# Designing a minibinder for an AraC family regulator

The target is an AraC family transcriptional regulator from Chryseobacterium, possibly just one domain of it: MIFTRSWYLCRKHFDVEEYKKRIVKTIQFIDNNLDTELSLEKVAEIAAYSPFHFHRIFRIITDETVQNYITRKRIEKSAFYLALRKNLTVKDIYHQFGFSNHSAFNKTFKKYYGKSPSEFRKLAPENFQ

The starting design is a 67-residue minibinder: MSAKEKLKQEIIKYGSSEDNVFYQIKYFFKIKKLVDEGSKDAKELIKVYADSFNISEKELMDMLKDQ

Here is the predicted structure of the unmutated complex.
Amino acid sequence: MIFTRSWYLCRKHFDVEEYKKRIVKTIQFIDNNLDTELSLEKVAEIAAYSPFHFHRIFRIITDETVQNYITRKRIEKSAFYLALRKNLTVKDIYHQFGFSNHSAFNKTFKKYYGKSPSEFRKLAPENFQ
Amino acid sequence: MSAKEKLKQEIIKYGSSEDNVFYQIKYFFKIKKLVDEGSKDAKELIKVYADSFNISEKELMDMLKDQ
């Protein structure tokens, strides 16, 4: 009885810190692999969790879904490429970062930056001089 | 503090801020200016930028040449 209760309390504390460590490891994996296919199953495997448990824990710890995190980071990388990779088309850039079509990329990019990818590309150098 | 050291510290400071792509672009163009001027400081700052913003030195050099 006492052993079982004491183990339960220790396990709860250890589980929180273990969750944080595994989520940090997963964030590092995502950030270094934005130009590859990133499925929930693959990312959860890095954390050593089932996809369901991973999705829930990621949201609890980061206050964001893993899908939203991946999308946000891909949009940030796309903005950098739009500004500085003059030889890459808008299609080359969004295809590299997992967007299937121009309409989806435009809508998402405008959500984060308030401008279309083409508008952002035109104005980026002026905004940073 | 020297201008090089000040710029280096700014790149490191804002390199950990993943929420601000505009700093990444801003400091890219500051390094581009040093490269164009033939500054001896450019080589070290290219390495600092590449590490801070998680971009390969090869890709960064290619982008600098394209500008």

The site centres on a target helix carrying Ala79, Phe80, Tyr81, Ala83 and Leu84. Target Tyr113, Phe120, Pro125 and Phe128 extend this hydrophobic surface, while Arg85, Lys86 and Asn87 form a polar loop at its edge. The binder starts out meeting the site mainly through helices 2 and 4.

All structures and outcomes here are computed, not measured. Each mutant is built from the best design so far, the incumbent, and judged against it.

1. Would you expect Phe29Tyr to loosen the binder's hold? Yes, the predicted hold loosens. Phe29, on binder helix 2, rests against target Leu84, Pro125 and Phe128, whereas the mutant cannot be placed on the target with confidence. Tyrosine adds only a hydroxyl, but that group may be costly to bury among nonpolar side chains.

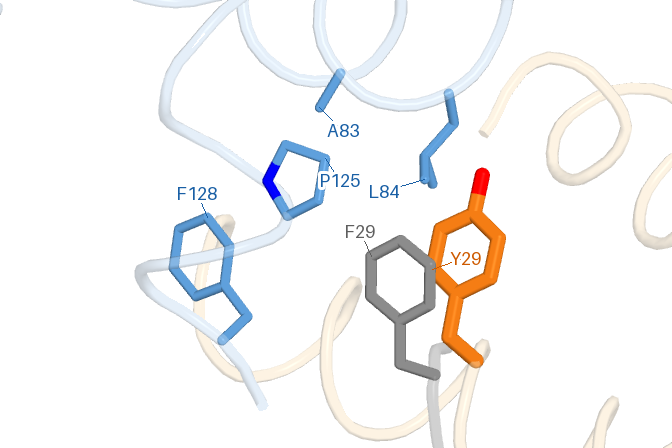
Phe29Tyr laid onto the earlier pose, with the old side chain in gray, the new one in orange, and target Ala83, Leu84, Pro125 and Phe128 in blue. Each close-up shows one of several predicted models, with close polar atoms joined by dashes; the text goes by what most predictions agree on, which may be fewer bonds.

2. Can Ser16Lys out-bind the incumbent? No, the prediction is a tie. Neither serine nor lysine keeps a contact with the target from this spot on binder helix 1, which probably explains why the extra length and charge matter little. Serine stays.

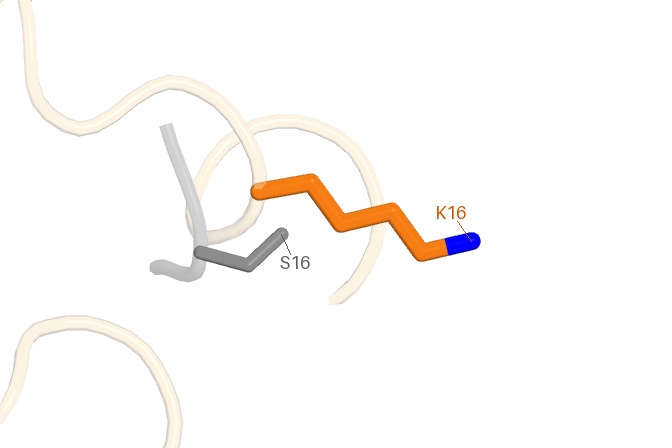
Ser16Lys, with no target residue near enough to draw.

3. Is Gln67Asn enhancing, neutral or detrimental for affinity? It is predicted to be enhancing, and this mutant becomes the incumbent. Either amide, at the binder's last position, hydrogen-bonds to the backbone of target Leu84. Elsewhere, binder Lys26 gains contact with target Phe128 and Gln129. Keeping the same bond with a shorter side chain may let the binder settle differently.

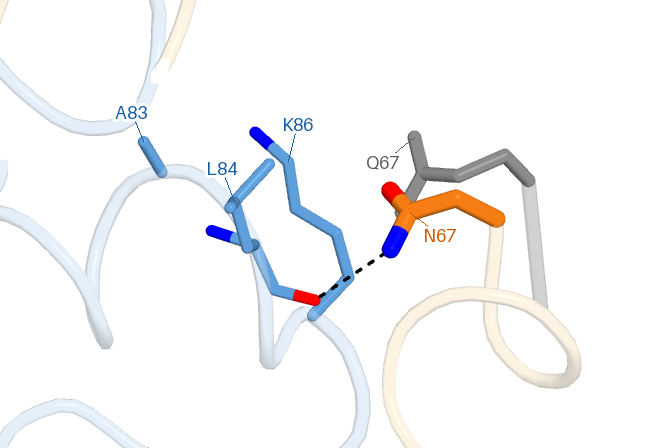
Gln67Asn beside target Ala83, Leu84 and Lys86.

4. Does binding go down after Val21Ala? Yes, computed binding falls. Val21, on binder helix 2, nestles against target Ala79, Phe80 and Tyr113, while alanine touches Glu76 instead. Among other changes, binder Asp19 loses its salt bridge to target Arg72. A lone methyl group seems too small for the space valine fills.

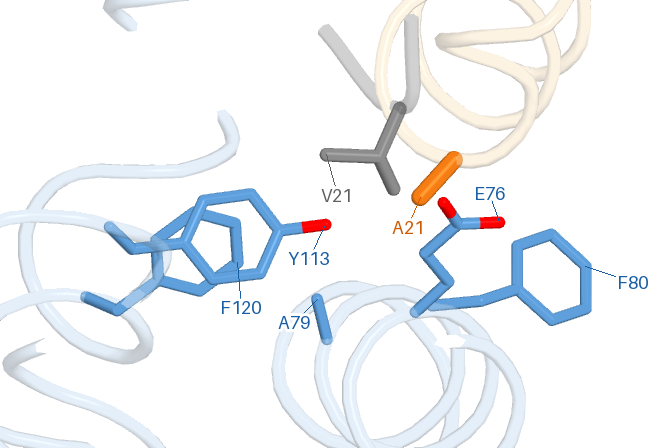
Val21Ala among target Glu76, Ala79, Phe80, Tyr113 and Phe120.

5. How does Asn20Ala compare with the incumbent? Its predicted affinity falls short. This binder loop position has no lasting target contact before or after, yet its neighbours suffer: Asp19 loses its salt bridge to target Arg72, and Val21 leaves target Ala79. A new salt bridge from binder Glu59 to target Lys77 does not make up the difference. Asparagine may help shape the turn into helix 2.

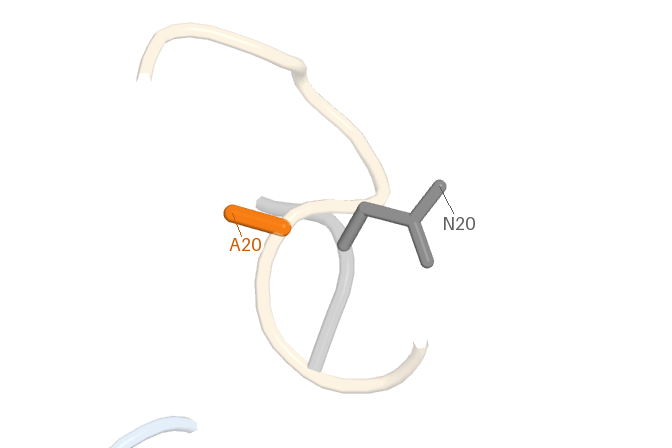
Asn20Ala, with no target residue within drawing range.

6. Would Phe29Tyr loosen the hold with Asn67 now in place? Yes, the modelled hold loosens sharply. Binder Phe29 lies against target Leu84 and Pro125 in this incumbent, and tyrosine again leaves no reliable binding arrangement. The repeat strengthens the inference that a hydroxyl is unwelcome here.

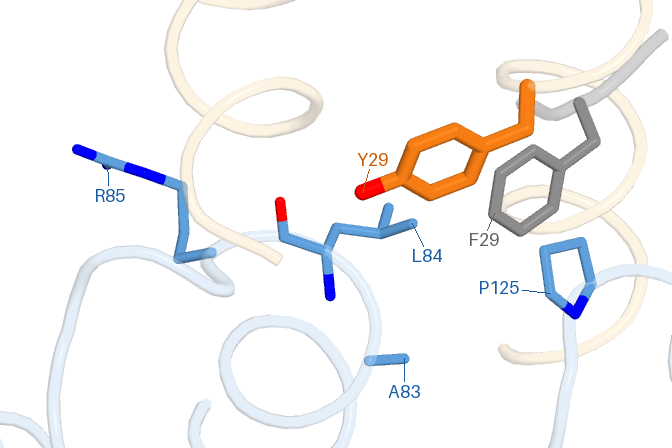
Phe29Tyr overlaid on the earlier pose, near target Ala83, Leu84, Arg85 and Pro125.

7. Can Met63Asn bind more tightly than the incumbent? No, it is predicted to fall far short. Met63 reaches from binder helix 4 to target Phe80, Tyr81, Leu84 and Arg85, and with asparagine the binder's placement becomes uncertain. A short polar amide is probably a poor substitute for a flexible, greasy chain that moulds itself to those residues.

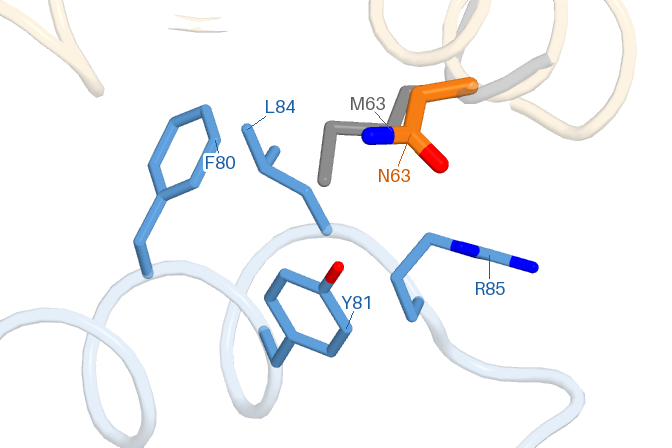
Met63Asn overlaid on the earlier pose, with target Phe80, Tyr81, Leu84 and Arg85.

8. Does Asp66Asn help affinity, harm it or leave it alone? It harms predicted affinity. Asp66, on binder helix 4, only grazes target Arg85 and Asn87, and asparagine holds no steady contact at all. Binder Lys26 also loses target Gln129. Since size hardly changes, the likely cost is the loss of negative charge near the target's positive loop.

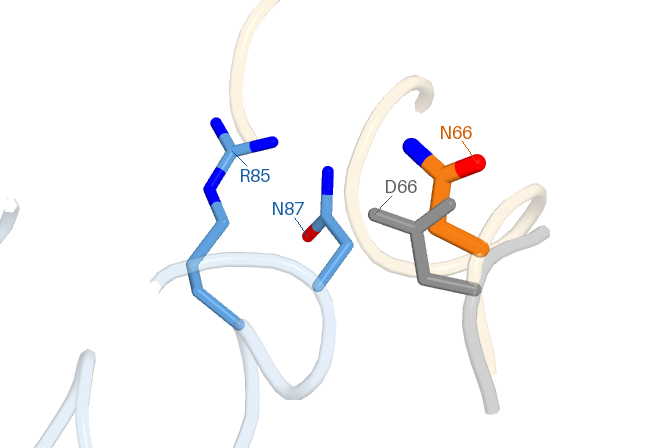
Asp66Asn near target Arg85 and Asn87.

9. Does binding drop with Ile25Pro? Yes, predicted binding drops steeply. Binder Ile25 sits against target Ala83, Phe120 and Phe128, and the mutant finds no convincing fit. Proline lacks the backbone hydrogen that a helix uses for bonding, so it may distort helix 2 as well as remove a hydrophobic anchor.

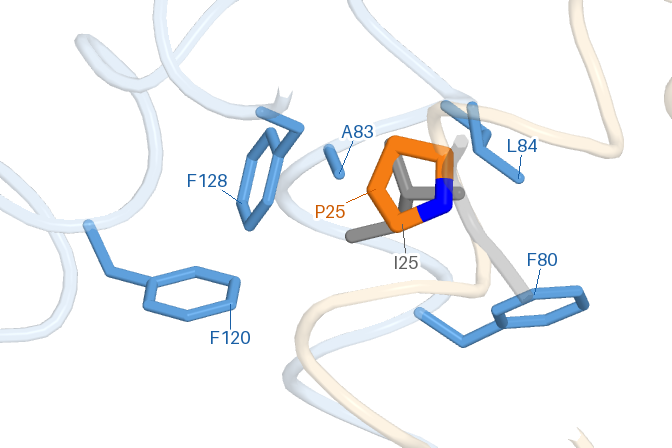
Ile25Pro with target Phe80, Ala83, Leu84, Phe120 and Phe128.

10. Where does Tyr49Phe stand against the incumbent? The two match closely in computed affinity. Tyr49, on binder helix 3, just brushes target Phe80, and phenylalanine meets it more fully. Binder Asp66 gains a hydrogen bond to target Asn87, while binder Glu59 loses its packing against target Tyr81. These changes may cancel, and the mutation is not kept.

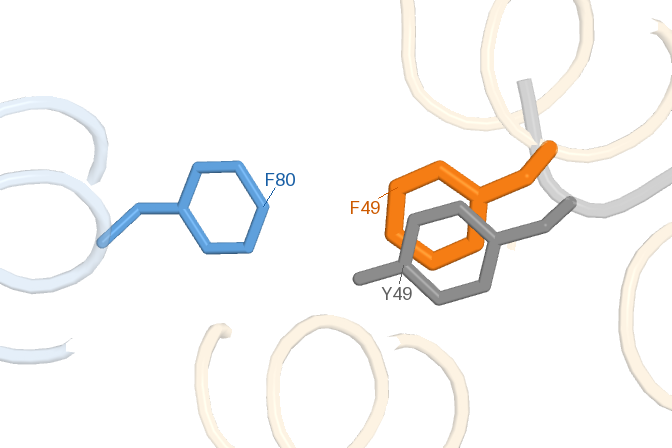
Tyr49Phe beside target Phe80.

11. Would you expect Asp66Glu to weaken the grip? No, the predicted grip tightens, and the mutation is carried forward. Where aspartate hardly reached, glutamate lies along target Arg85, Lys86 and Asn87, forming a salt bridge with Arg85 and hydrogen bonds to the backbone of the other two. Binder Tyr49 and Asn67 also gain packing against target Phe80 and Lys86, respectively. Together with Asp66Asn, this suggests that the position benefits from both charge and reach.

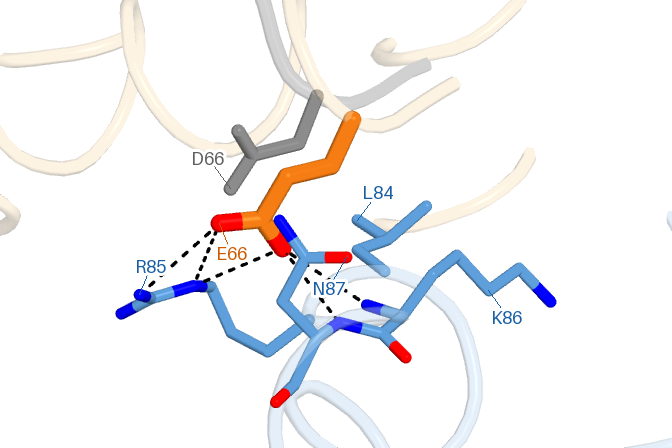
Asp66Glu with target Leu84, Arg85, Lys86 and Asn87.

12. Can Phe53Tyr beat the new incumbent? No, they are about level in predicted binding, so phenylalanine stays. Phe53, on binder helix 3, has no persistent target contact, and tyrosine merely skims target Lys77. The hydroxyl apparently finds little to gain or disturb.

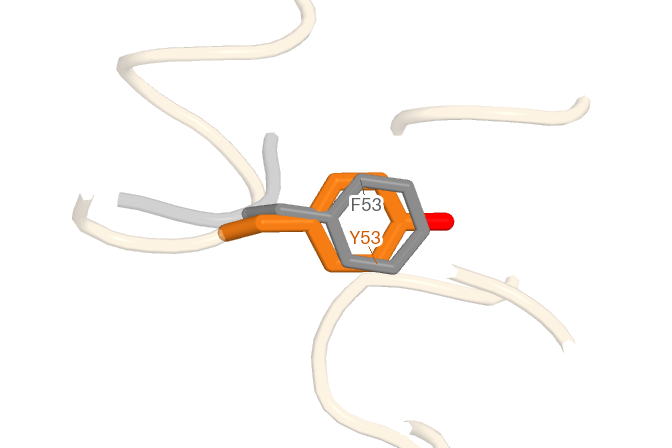
Phe53Tyr, with no target residue close enough to show.

13. Is Val21Ala beneficial, neutral or detrimental alongside Glu66? It is again detrimental to modelled affinity. Valine's packing against target Ala79, Phe80 and Tyr113 gives way to a hydrogen bond from the binder backbone to target Glu76. Binder Glu66 also loses its bond to the backbone of target Asn87. The new polar contact seems a poor trade for a filled hydrophobic recess.

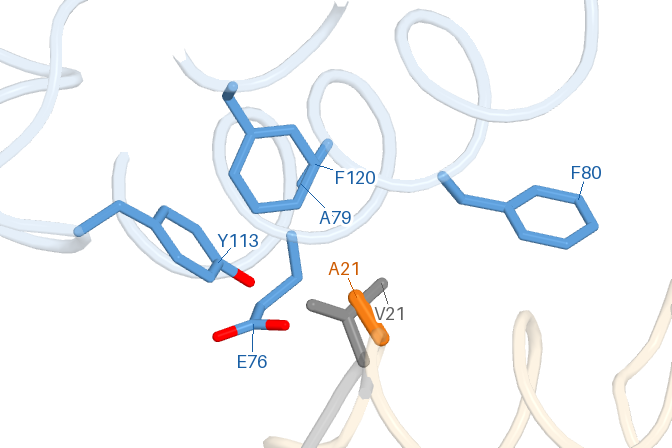
Val21Ala with target Glu76, Ala79, Phe80, Tyr113 and Phe120.

14. Does binding decline after Ile55Phe? Yes, a large decline is predicted. Ile55, in a binder loop, touches target Phe80, and phenylalanine touches both Phe80 and Lys77. Meanwhile binder Phe29 shifts from target Pro125 to Phe128, and binder Lys26 loses target Gln129. The larger ring may nudge the binder out of position, though the contacts alone do not explain so large a loss.

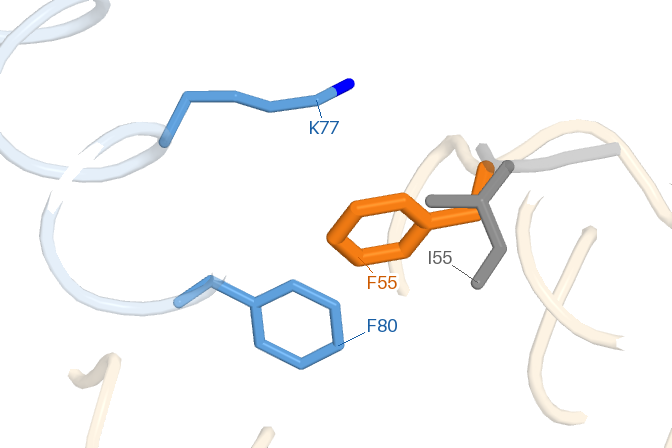
Ile55Phe beside target Lys77 and Phe80.

15. How does Phe29Ile measure up to the incumbent? It falls short in predicted affinity. The binder's ring covers target Leu84 and Pro125, whereas isoleucine meets only Phe128. Other contacts go too, including the bond from binder Glu66 to the backbone of target Asn87. With tyrosine also disfavoured, this position appears to need phenylalanine's shape as well as its nonpolar character.

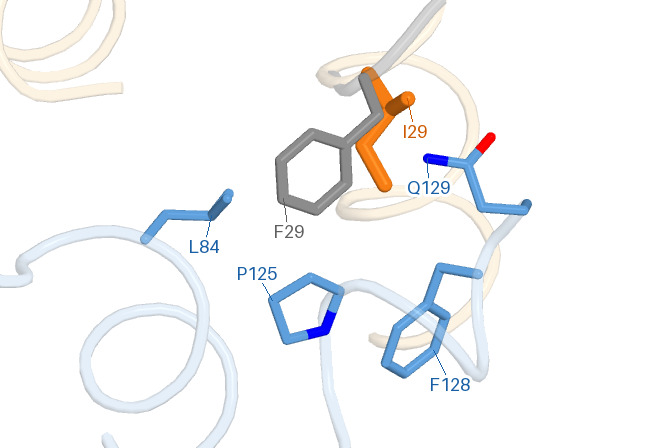
Phe29Ile with target Leu84, Pro125, Phe128 and Gln129.

16. Should Tyr49Ser be expected to loosen the hold? No, the computed hold tightens, making this mutant the incumbent. Serine gives up the contact between binder Tyr49 and target Phe80. Binder Phe53 now rests on Phe80 and makes a backbone hydrogen bond to target Lys77, and binder Asp62 settles against target Arg85. In exchange, binder Asn54 loses its bond to target Asn32, and binder Ile55 leaves Phe80. Removing the ring, which Tyr49Phe retained, may make room for a better seating.

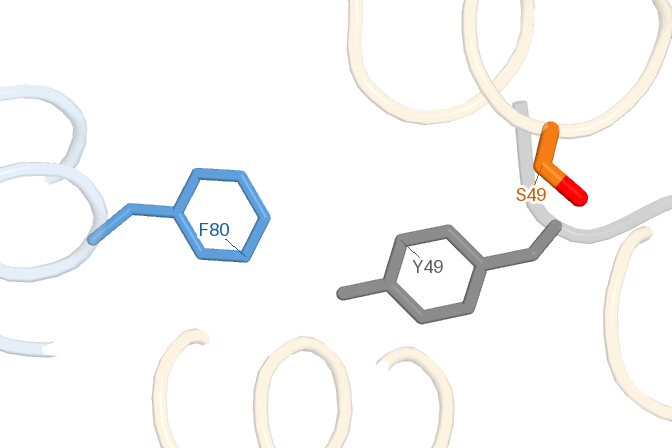
Tyr49Ser beside target Phe80.

17. Can Phe22Leu out-bind this incumbent? No, its predicted binding is weaker. Phe22, on binder helix 2, contacts target Phe120 and Phe128, but leucine keeps only Phe128. Binder Phe29 and Glu66 also lose packing against target Pro125 and Lys86, respectively. The broad aromatic ring probably spans the two target rings better than leucine can.

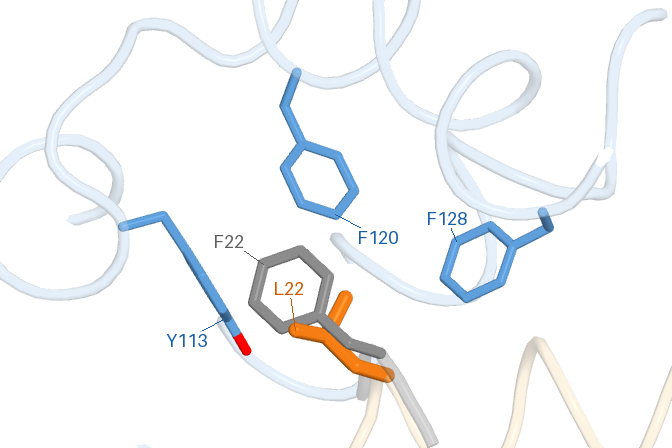
Phe22Leu with target Tyr113, Phe120 and Phe128.

The best design overall combines Tyr49Ser, Asp66Glu and Gln67Asn. Its interface is confidently modelled, and it is predicted to bind far better than the starting design.

Its sequence is: MSAKEKLKQEIIKYGSSEDNVFYQIKYFFKIKKLVDEGSKDAKELIKVSADSFNISEKELMDMLKEN

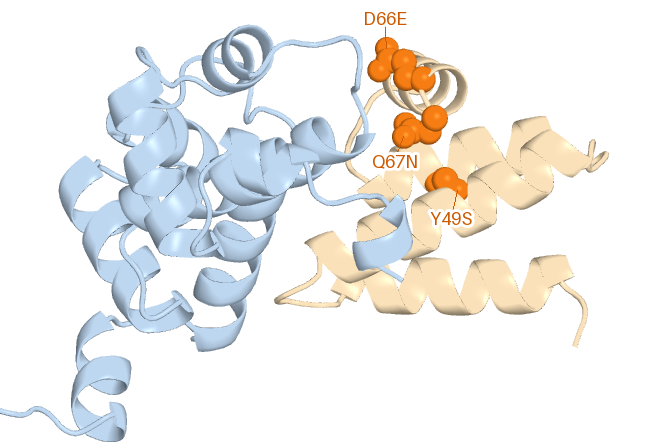
The final complex, with the target in pale blue, the binder in pale orange and the side chains that differ from the start as orange spheres.

Against this target, the predictions favor a closely fitted hydrophobic centre. On the binder, that means valine at 21 for target Ala79, Phe80 and Tyr113, phenylalanine at 22 for target Phe120 and Phe128, and isoleucine at 25 near target Ala83. Phenylalanine at 29 covers target Leu84 and Pro125, and methionine at 63 meets the target's central helix.

Around that centre, they favor a long acidic side chain at binder position 66 for the target's Arg85 loop, a short amide at 67, and asparagine at 20, despite its lack of steady target contact. A small serine at 49 is preferred to a ring, apparently letting binder Phe53 reach target Phe80.

The changes they disfavor in the binder are shrinking Val21 or Phe22, putting proline at 25, adding polarity at 29 or 63, replacing the ring at 29 with a branched chain, enlarging Ile55 to an aromatic, and removing the charge at 66.